Engineer: The target is synaptonemal complex central element protein 3, from Sarcopterygii: MADSESDKKSCEDVLKMLQDLNKDLEQMLEQMEKISVKATCMAYDMVAARSNPAMAEKARRLNEAFQKCLEEVEKNWKETVEEAKLAP

The starting design is a 93-residue minibinder: SFSEEIERLVEIAERIARNFDRYPPEARRLVIERREELGRQAREIIERLSEVDPELAALFLEGIARVLGLFAERRGVGESVREVLELARELLS

The two are predicted to dock like this:
């Protein structure tokens, strides 16, 4: 009985953790969608900013650094996925 | 505001990052899959914003770099995230 009660509480703790994680992941996706919509609306309203060559050059440099960052993150994610498959 | 929405995204990522090592393997796989999806969505958004509004692209990139940095486990990735944050701050200042 004590072992059964301890196992049930452990299962309930894991279930709650997974439920909390699933909620957070769903909220993250929702937040990303909100940001995307707002960014699109703001870009549509900010047409005049595109005429600034100094800002365009800085944005180009930033975009290049970000693309490099995404490549490194993708490599890290592939390695992490392989490790998770091997981990019990 | 746009900055507030980005802040909420970072808050969620911070919560997940703090708990990541305690998640069971199945949960860790879910986090990894969601990060890949976020990366794809971010790439699309950045490409569109860079064409129309570099300042908005920088604002979005700053937030996304902070999220990616929370999940970075490799030293090289952390350095690349830091570089993006520095450039974004320069553009927004």
């Amino acid at each position: 009985m004590a072992d059964s009660e301890s196992d049930k509480k452990s299962c309930e703790d894991v279930l709650k953790m997974l439920q909390d994680l699933n909620k957070d992941l769903e909220q993250m996706l929702e937040q990303m969608e909100k940001i995307s919509v707002k960014a699109t609306c703001m870009a549509y309203d900010m047409v005049a900013a595109r005429s600034n060559p100094a800002m365009a050059e800085k944005a180009r440099r930033l975009n290049e650094a970000f693309q490099k960052c995404l490549e490194e993150v993708e490599k890290n994610w592939k390695e992490t996925v392989e490790e998770a498959k091997l981990a019990p | 505001s746009f900055s507030e929405e980005i802040e909420r995204l970072v808050e969620i990522a911070e919560r997940i990052a703090r708990n990541f090592d305690r998640y069971p393997p199945e949960a860790r796989r879910l986090v990894i899959e969601r990060r890949e999806e976020l990366g794809r969505q971010a790439r699309e958004i950045i490409e569109r914003l860079s064409e129309v509004d570099p300042e908005l692209a920088a604002l979005f990139l700053e937030g996304i770099a902070r999220v990616l940095g929370l999940f970075a486990e490799r030293r090289g990735v952390g350095e690349s995230v830091r570089e993006v944050l520095e450039l974004a701050r320069e553009l927004l200042s």

How does it sit?

Analyst: Its four helices lie against two helical stretches of the target, roughly Met17 to Ala43 and Met55 to Val81. The structures and binding effects here are a model's presumably reasonable guesses, not measurements. Edited residues are always the binder's, and the partners they touch are the target's.

Engineer: Arg15 forms a salt bridge with Asp24, and Ile64 touches Met32 and Phe66. Will the target be bound less tightly after p.Arg15Lys and p.Ile64Leu?

Analyst: No, about equally tightly, by prediction. Lysine keeps the charge and the bridge, while leucine keeps only Phe66. The start remains the baseline.

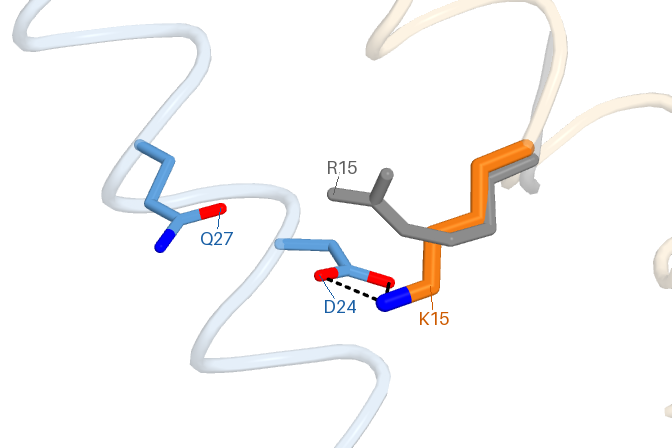
Edit p.Arg15Lys by Asp24 and Gln27, with the old side chain gray, the new orange and target residues blue. Each close-up shows one of several predicted models, with close polar atoms joined by dashes; the text goes by what most predictions agree on, which may be fewer bonds.

Engineer: Arg8 meets Gln31, Leu87 rests on Arg61 and Leu62, and Glu90 grazes Lys58. Do p.Arg8Leu, p.Leu87Ala and p.Glu90Leu strengthen the hold?

Analyst: No, predicted binding gets weaker. Leu8 retains Gln31, but Ala87 and Leu90 lack steady partners. Alanine is probably too short to replace leucine's packing.

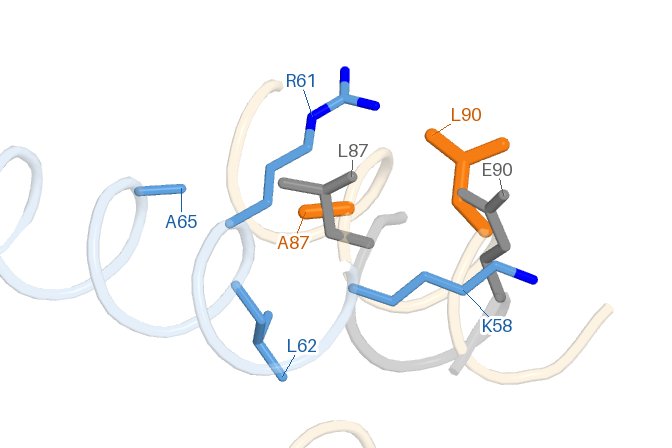
Edits p.Leu87Ala and p.Glu90Leu by target Lys58, Arg61 and Leu62.

Engineer: Tyr23 lies against Met17 and Leu21, and Ala88 against Leu62. Do p.Tyr23Met and p.Ala88Ile improve binding?

Analyst: No, they make modelled binding far worse. No reliable pose emerges, so lost aromatic packing and crowding at Leu62 are only guesses.

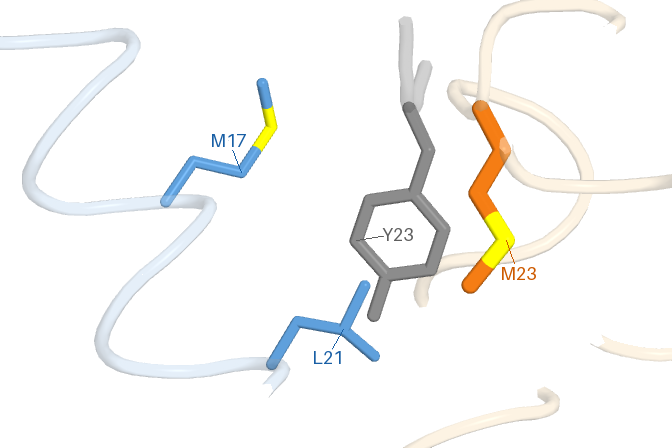
Edit p.Tyr23Met overlaid on the baseline pose, by target Met17 and Leu21.

Engineer: Ala27 brushes Leu18 and Leu21, and Glu83 brushes Ala65. Would a candidate with p.Ala27Lys and p.Glu83Asp bind better or worse than the baseline?

Analyst: Neither; it is predicted to be about the same. Lys27 reaches Leu21 and hydrogen-bonds to Asn22, while the shorter Asp83 loses touch. Neither edit is kept.

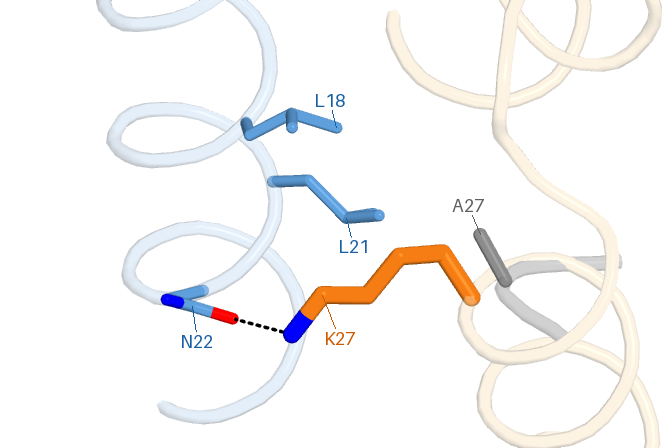
Edit p.Ala27Lys by target Leu18, Leu21 and Asn22, with the old binder overlaid on the new pose.

Engineer: Arg15 pairs with Asp24, Ala58 skims Leu62, and Ser80 touches Cys69 and hydrogen-bonds to Glu72. Should p.Arg15His, p.Ala58Trp and p.Ser80Tyr count as a gain of binding?

Analyst: No, a loss is expected. The pose is uncertain, though large rings may not fit where alanine and serine sit.

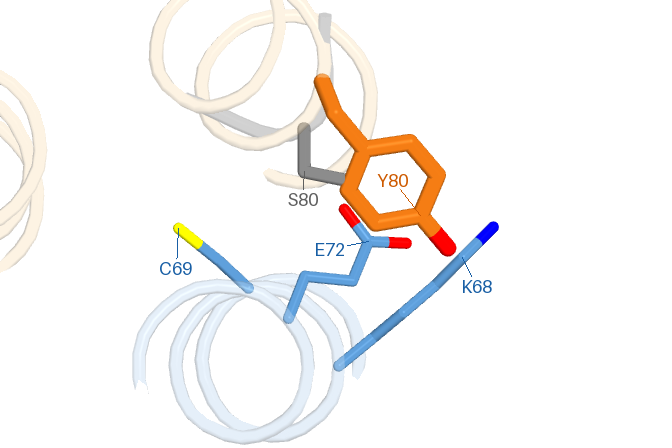
Edit p.Ser80Tyr overlaid on the baseline pose, by target Cys69 and Glu72.

Engineer: Phe2 covers Ile35, Lys38, Ala39 and Met42; Glu5 bonds with Gln31 and Lys38; Asp53 grazes Met46. Will binding be less tight after p.Phe2Leu, p.Glu5Arg and p.Asp53Lys?

Analyst: Yes, less tight in the model. The pose shifts: Leu2 meets Met28, Gln31 and Ile35, Arg5 hydrogen-bonds to Gln27 and Gln31, and Lys53 has no steady partner. Reversing the charge facing Lys38 may help displace the first helix.

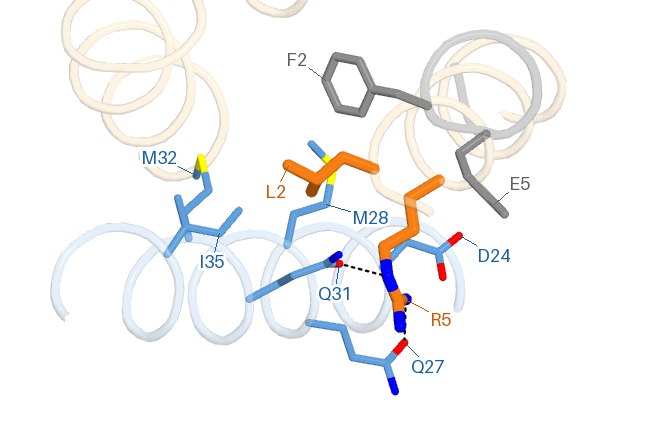
Edits p.Glu5Arg and p.Phe2Leu by target Gln27, Met28 and Gln31, with the old binder overlaid on the new pose.

Engineer: Arg8 touches Gln31, Pro24 touches Leu18, and Glu73 has no stable contact. Do p.Arg8Ser, p.Pro24Met and p.Glu73Val strengthen the hold?

Analyst: No, computed binding weakens. There is no dependable pose to explain why, though proline's rigidity may support its loop.

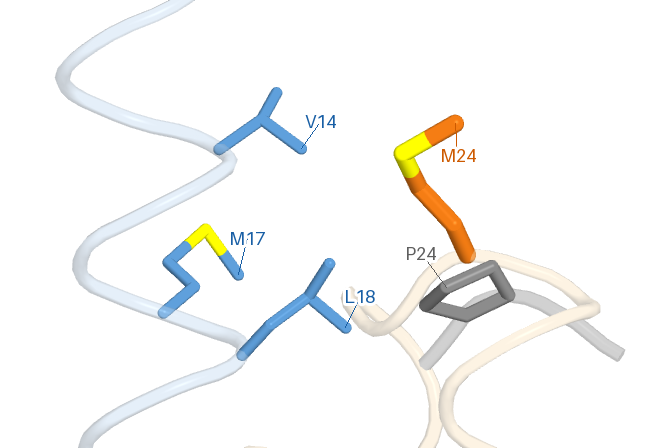
Edit p.Pro24Met by target Val14, Met17 and Leu18.

Engineer: Ile32 sits against Val81, and Arg35 against Trp77. Do p.Ile32Phe and p.Arg35Phe improve binding?

Analyst: Yes, the predicted gain is large, and this becomes the baseline. Phe35 spans Met28 and Trp77, while Phe32 only grazes Trp77 and Thr80. A nonpolar link between the two target stretches plausibly helps, but neither edit is tested alone.

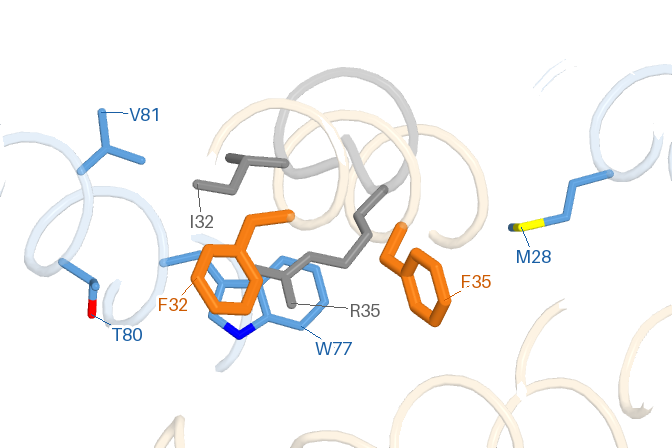
Edits p.Arg35Phe and p.Ile32Phe by target Met28, Trp77, Thr80 and Val81.

Engineer: Phe35 makes that link, Glu36 touches Trp77 and the like-charged Glu74, and Asp53 skims Met46. How would a candidate with p.Phe35Met, p.Glu36Arg and p.Asp53Ser bind compared with the baseline?

Analyst: Better, by prediction, and all three carry forward. Met35 keeps both partners and Ser53 stays marginal. Arg36 forms a salt bridge with Glu74 and lies along Val73, Trp77 and Lys78. Turning repulsion into attraction likely contributes.

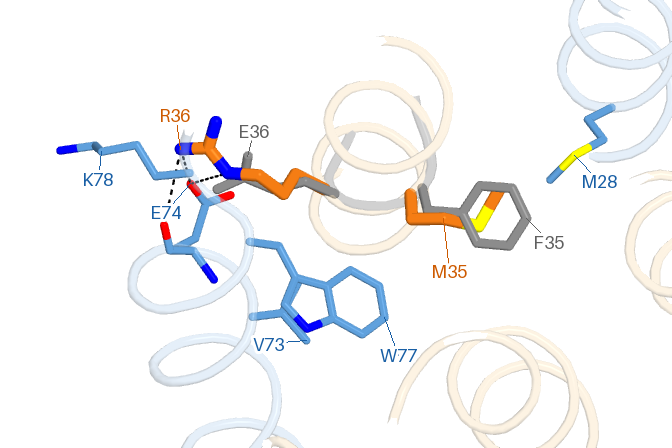
Edits p.Glu36Arg and p.Phe35Met by target Met28, Glu74 and Trp77.

Engineer: Ile45 touches Ser36, Leu56 touches Met42, and Ser80 hydrogen-bonds to Glu72. Is the candidate with p.Ile45Trp, p.Leu56Val and p.Ser80His a gain-of-binding variant?

Analyst: No, it is predicted to lose binding. Trp45 and Val56 keep those partners; His80 meets Lys68, Cys69 and Glu72 without the hydrogen bond. Both candidates with a ring there fare worse, suggesting serine suits the spot.

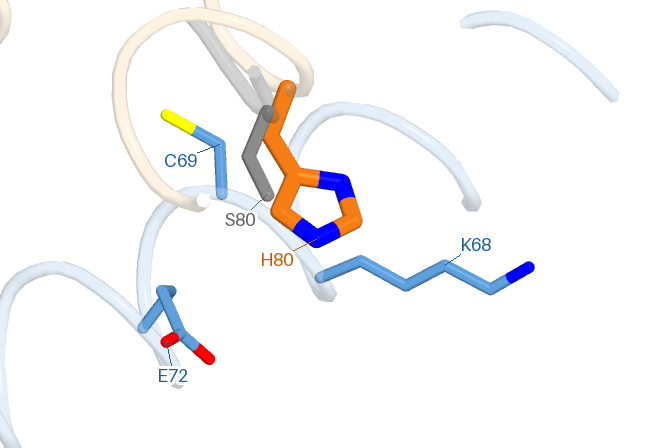
Edit p.Ser80His by target Lys68, Cys69 and Glu72.

Engineer: Arg36 pairs with Glu74, Arg48 hydrogen-bonds to Thr40, and Val81 brushes Cys69. Will the target be held less tightly after p.Arg36Ala, p.Arg48Gln and p.Val81Leu?

Analyst: Yes, less tightly, as modelled. Gln48 preserves its bond and Leu81 settles against Cys69, but Ala36 retains only Trp77. The missing salt bridge is the likeliest cost.

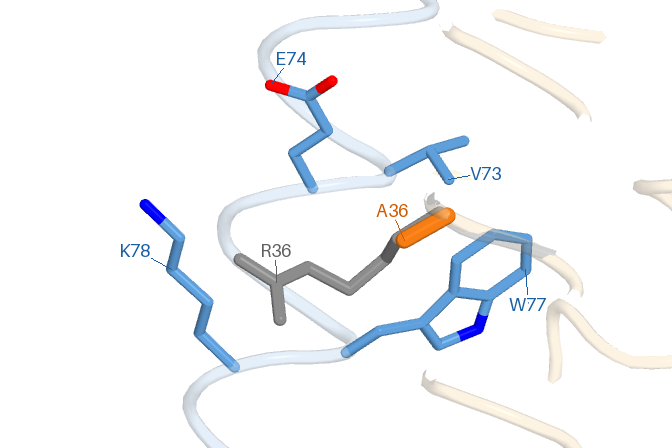
Edit p.Arg36Ala by target Val73, Glu74, Trp77 and Lys78.

Engineer: Ala42 grazes Met32 and Phe66, Arg75 has a backbone hydrogen bond to Trp77, and Val77 contacts Glu72, Val73, Asn76 and Trp77. Do p.Ala42Met, p.Arg75Trp and p.Val77Tyr strengthen the hold?

Analyst: No, it is expected to weaken. Met42 meets Met32, Trp75 makes a backbone bond to Asn76, and Tyr77 keeps only Val73. Binder Arg40 also loses its bridge to Glu74, so the added bulk may disturb the fit.

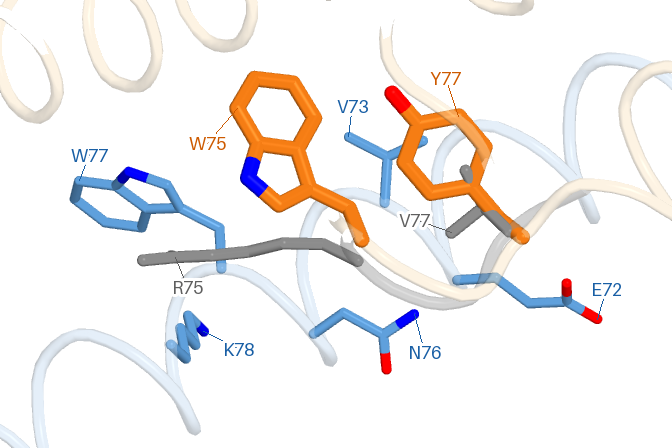
Edits p.Val77Tyr and p.Arg75Trp by target Val73, Asn76 and Trp77.

Engineer: Arg34 rests on Leu25, Ala42 skims Met32 and Phe66, and Glu83 now leans on Ala65. Do p.Arg34Ile, p.Ala42Gly and p.Glu83Asp improve binding?

Analyst: No, predicted binding worsens. Ile34 adds Leu29, Gly42 stays marginal, and Asp83 disengages. Glycine may destabilize the second helix, where Arg40 again loses target Glu74.

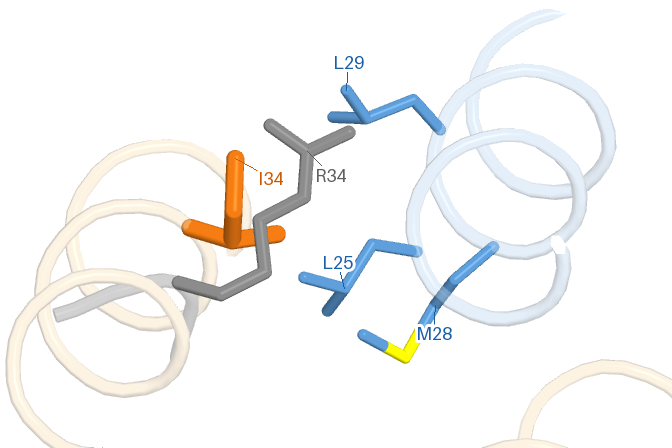
Edit p.Arg34Ile by target Leu25, Met28 and Leu29.

Engineer: Phe2 covers Ile35, Lys38 and Met42, Arg15 bonds with Asp24 and Gln27, and Phe60 touches Ile35. Would a candidate with p.Phe2Met, p.Arg15Tyr and p.Phe60Leu bind better or worse?

Analyst: Neither; computed binding is similar, so the baseline stands. Met2 covers Lys38, Ala39 and Met42, Tyr15 rests on Asp24, and Leu60 makes only glancing contact. The two phenylalanines and that salt bridge appear replaceable.

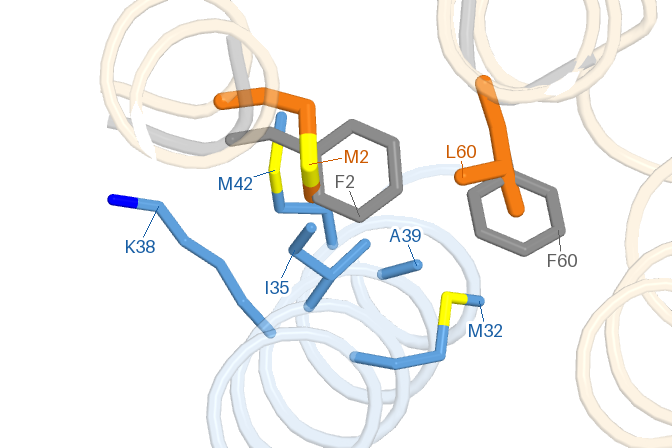
Edits p.Phe2Met and p.Phe60Leu by target Met32, Ile35 and Met42.

Engineer: Leu38 touches Met32, Leu56 touches Met42, and Arg75 lies against Trp77 with its backbone bond. Should p.Leu38Ile, p.Leu56Ala and p.Arg75Leu count as a gain of binding?

Analyst: Yes, a predicted gain, making this the baseline. Ile38 reaches both Met28 and Met32, Ala56 just brushes Met42, and Leu75 makes a backbone bond to Asn76. Trp75 makes that bond too, in a losing candidate, so broader methionine packing may matter more, though no edit is isolated.

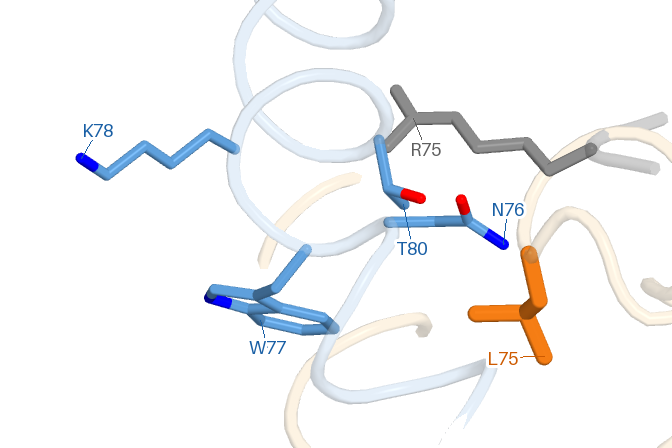
Edit p.Arg75Leu by target Asn76, Trp77 and Thr80.

Engineer: Ile12 contacts Asp24, Gln27 and Met28, Gly39 grazes Phe66 and Leu70, and Ile64 touches Met32 and Phe66. Will binding be less tight after p.Ile12Thr, p.Gly39Leu and p.Ile64Phe?

Analyst: Yes, by prediction. Leu39 meets Leu70 and Val73, and Phe64 keeps both partners. Thr12 hydrogen-bonds to Gln31, which loses its bonds to binder Glu5. That exchange, or crowding by the larger residues, may outweigh the new contacts.

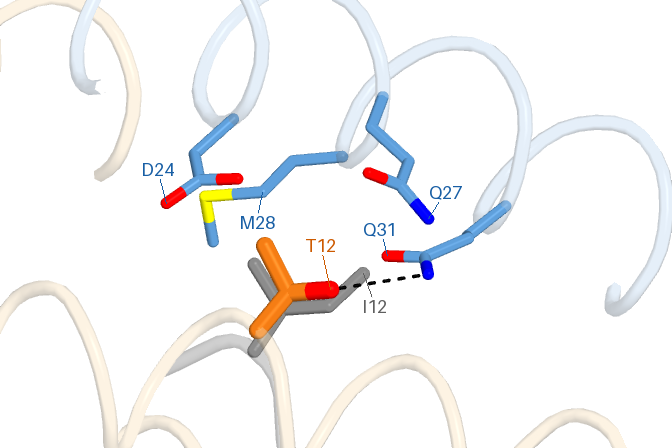
Edit p.Ile12Thr by target Asp24, Met28 and Gln31.

Engineer: Which design is best overall?

Analyst: The one carrying p.Ile32Phe, p.Arg35Met, p.Glu36Arg, p.Leu38Ile, p.Asp53Ser, p.Leu56Ala and p.Arg75Leu. It has a confidently modelled interface and is predicted to bind far better than the start: SFSEEIERLVEIAERIARNFDRYPPEARRLVFERMREIGRQAREIIERLSEVSPEAAALFLEGIARVLGLFAERLGVGESVREVLELARELLS

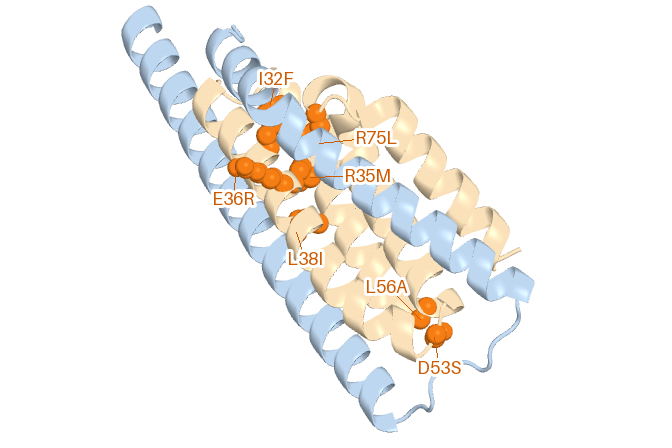
The final complex, with the target pale blue, the binder pale orange and changed side chains as orange spheres.

Engineer: What does this target want from a binder?

Analyst: The predictions favor a second helix with nonpolar side chains at 32, 35 and 38, facing target Trp77, Met28 and Met32, and a positive charge at 36 opposite Glu74. Less firmly, since edits come in groups, they favor keeping the binder's acidic Glu5 near Gln31 and Lys38, Tyr23 and Pro24 in the loop, compact Val77, small polar Ser80, and Leu87 against Leu62. Binder positions 2, 15 and 60 tolerate some change. The predictions disfavor like charges facing target Lys38 or Glu74, bulky rings at binder 77 or 80, and possibly glycine at 42.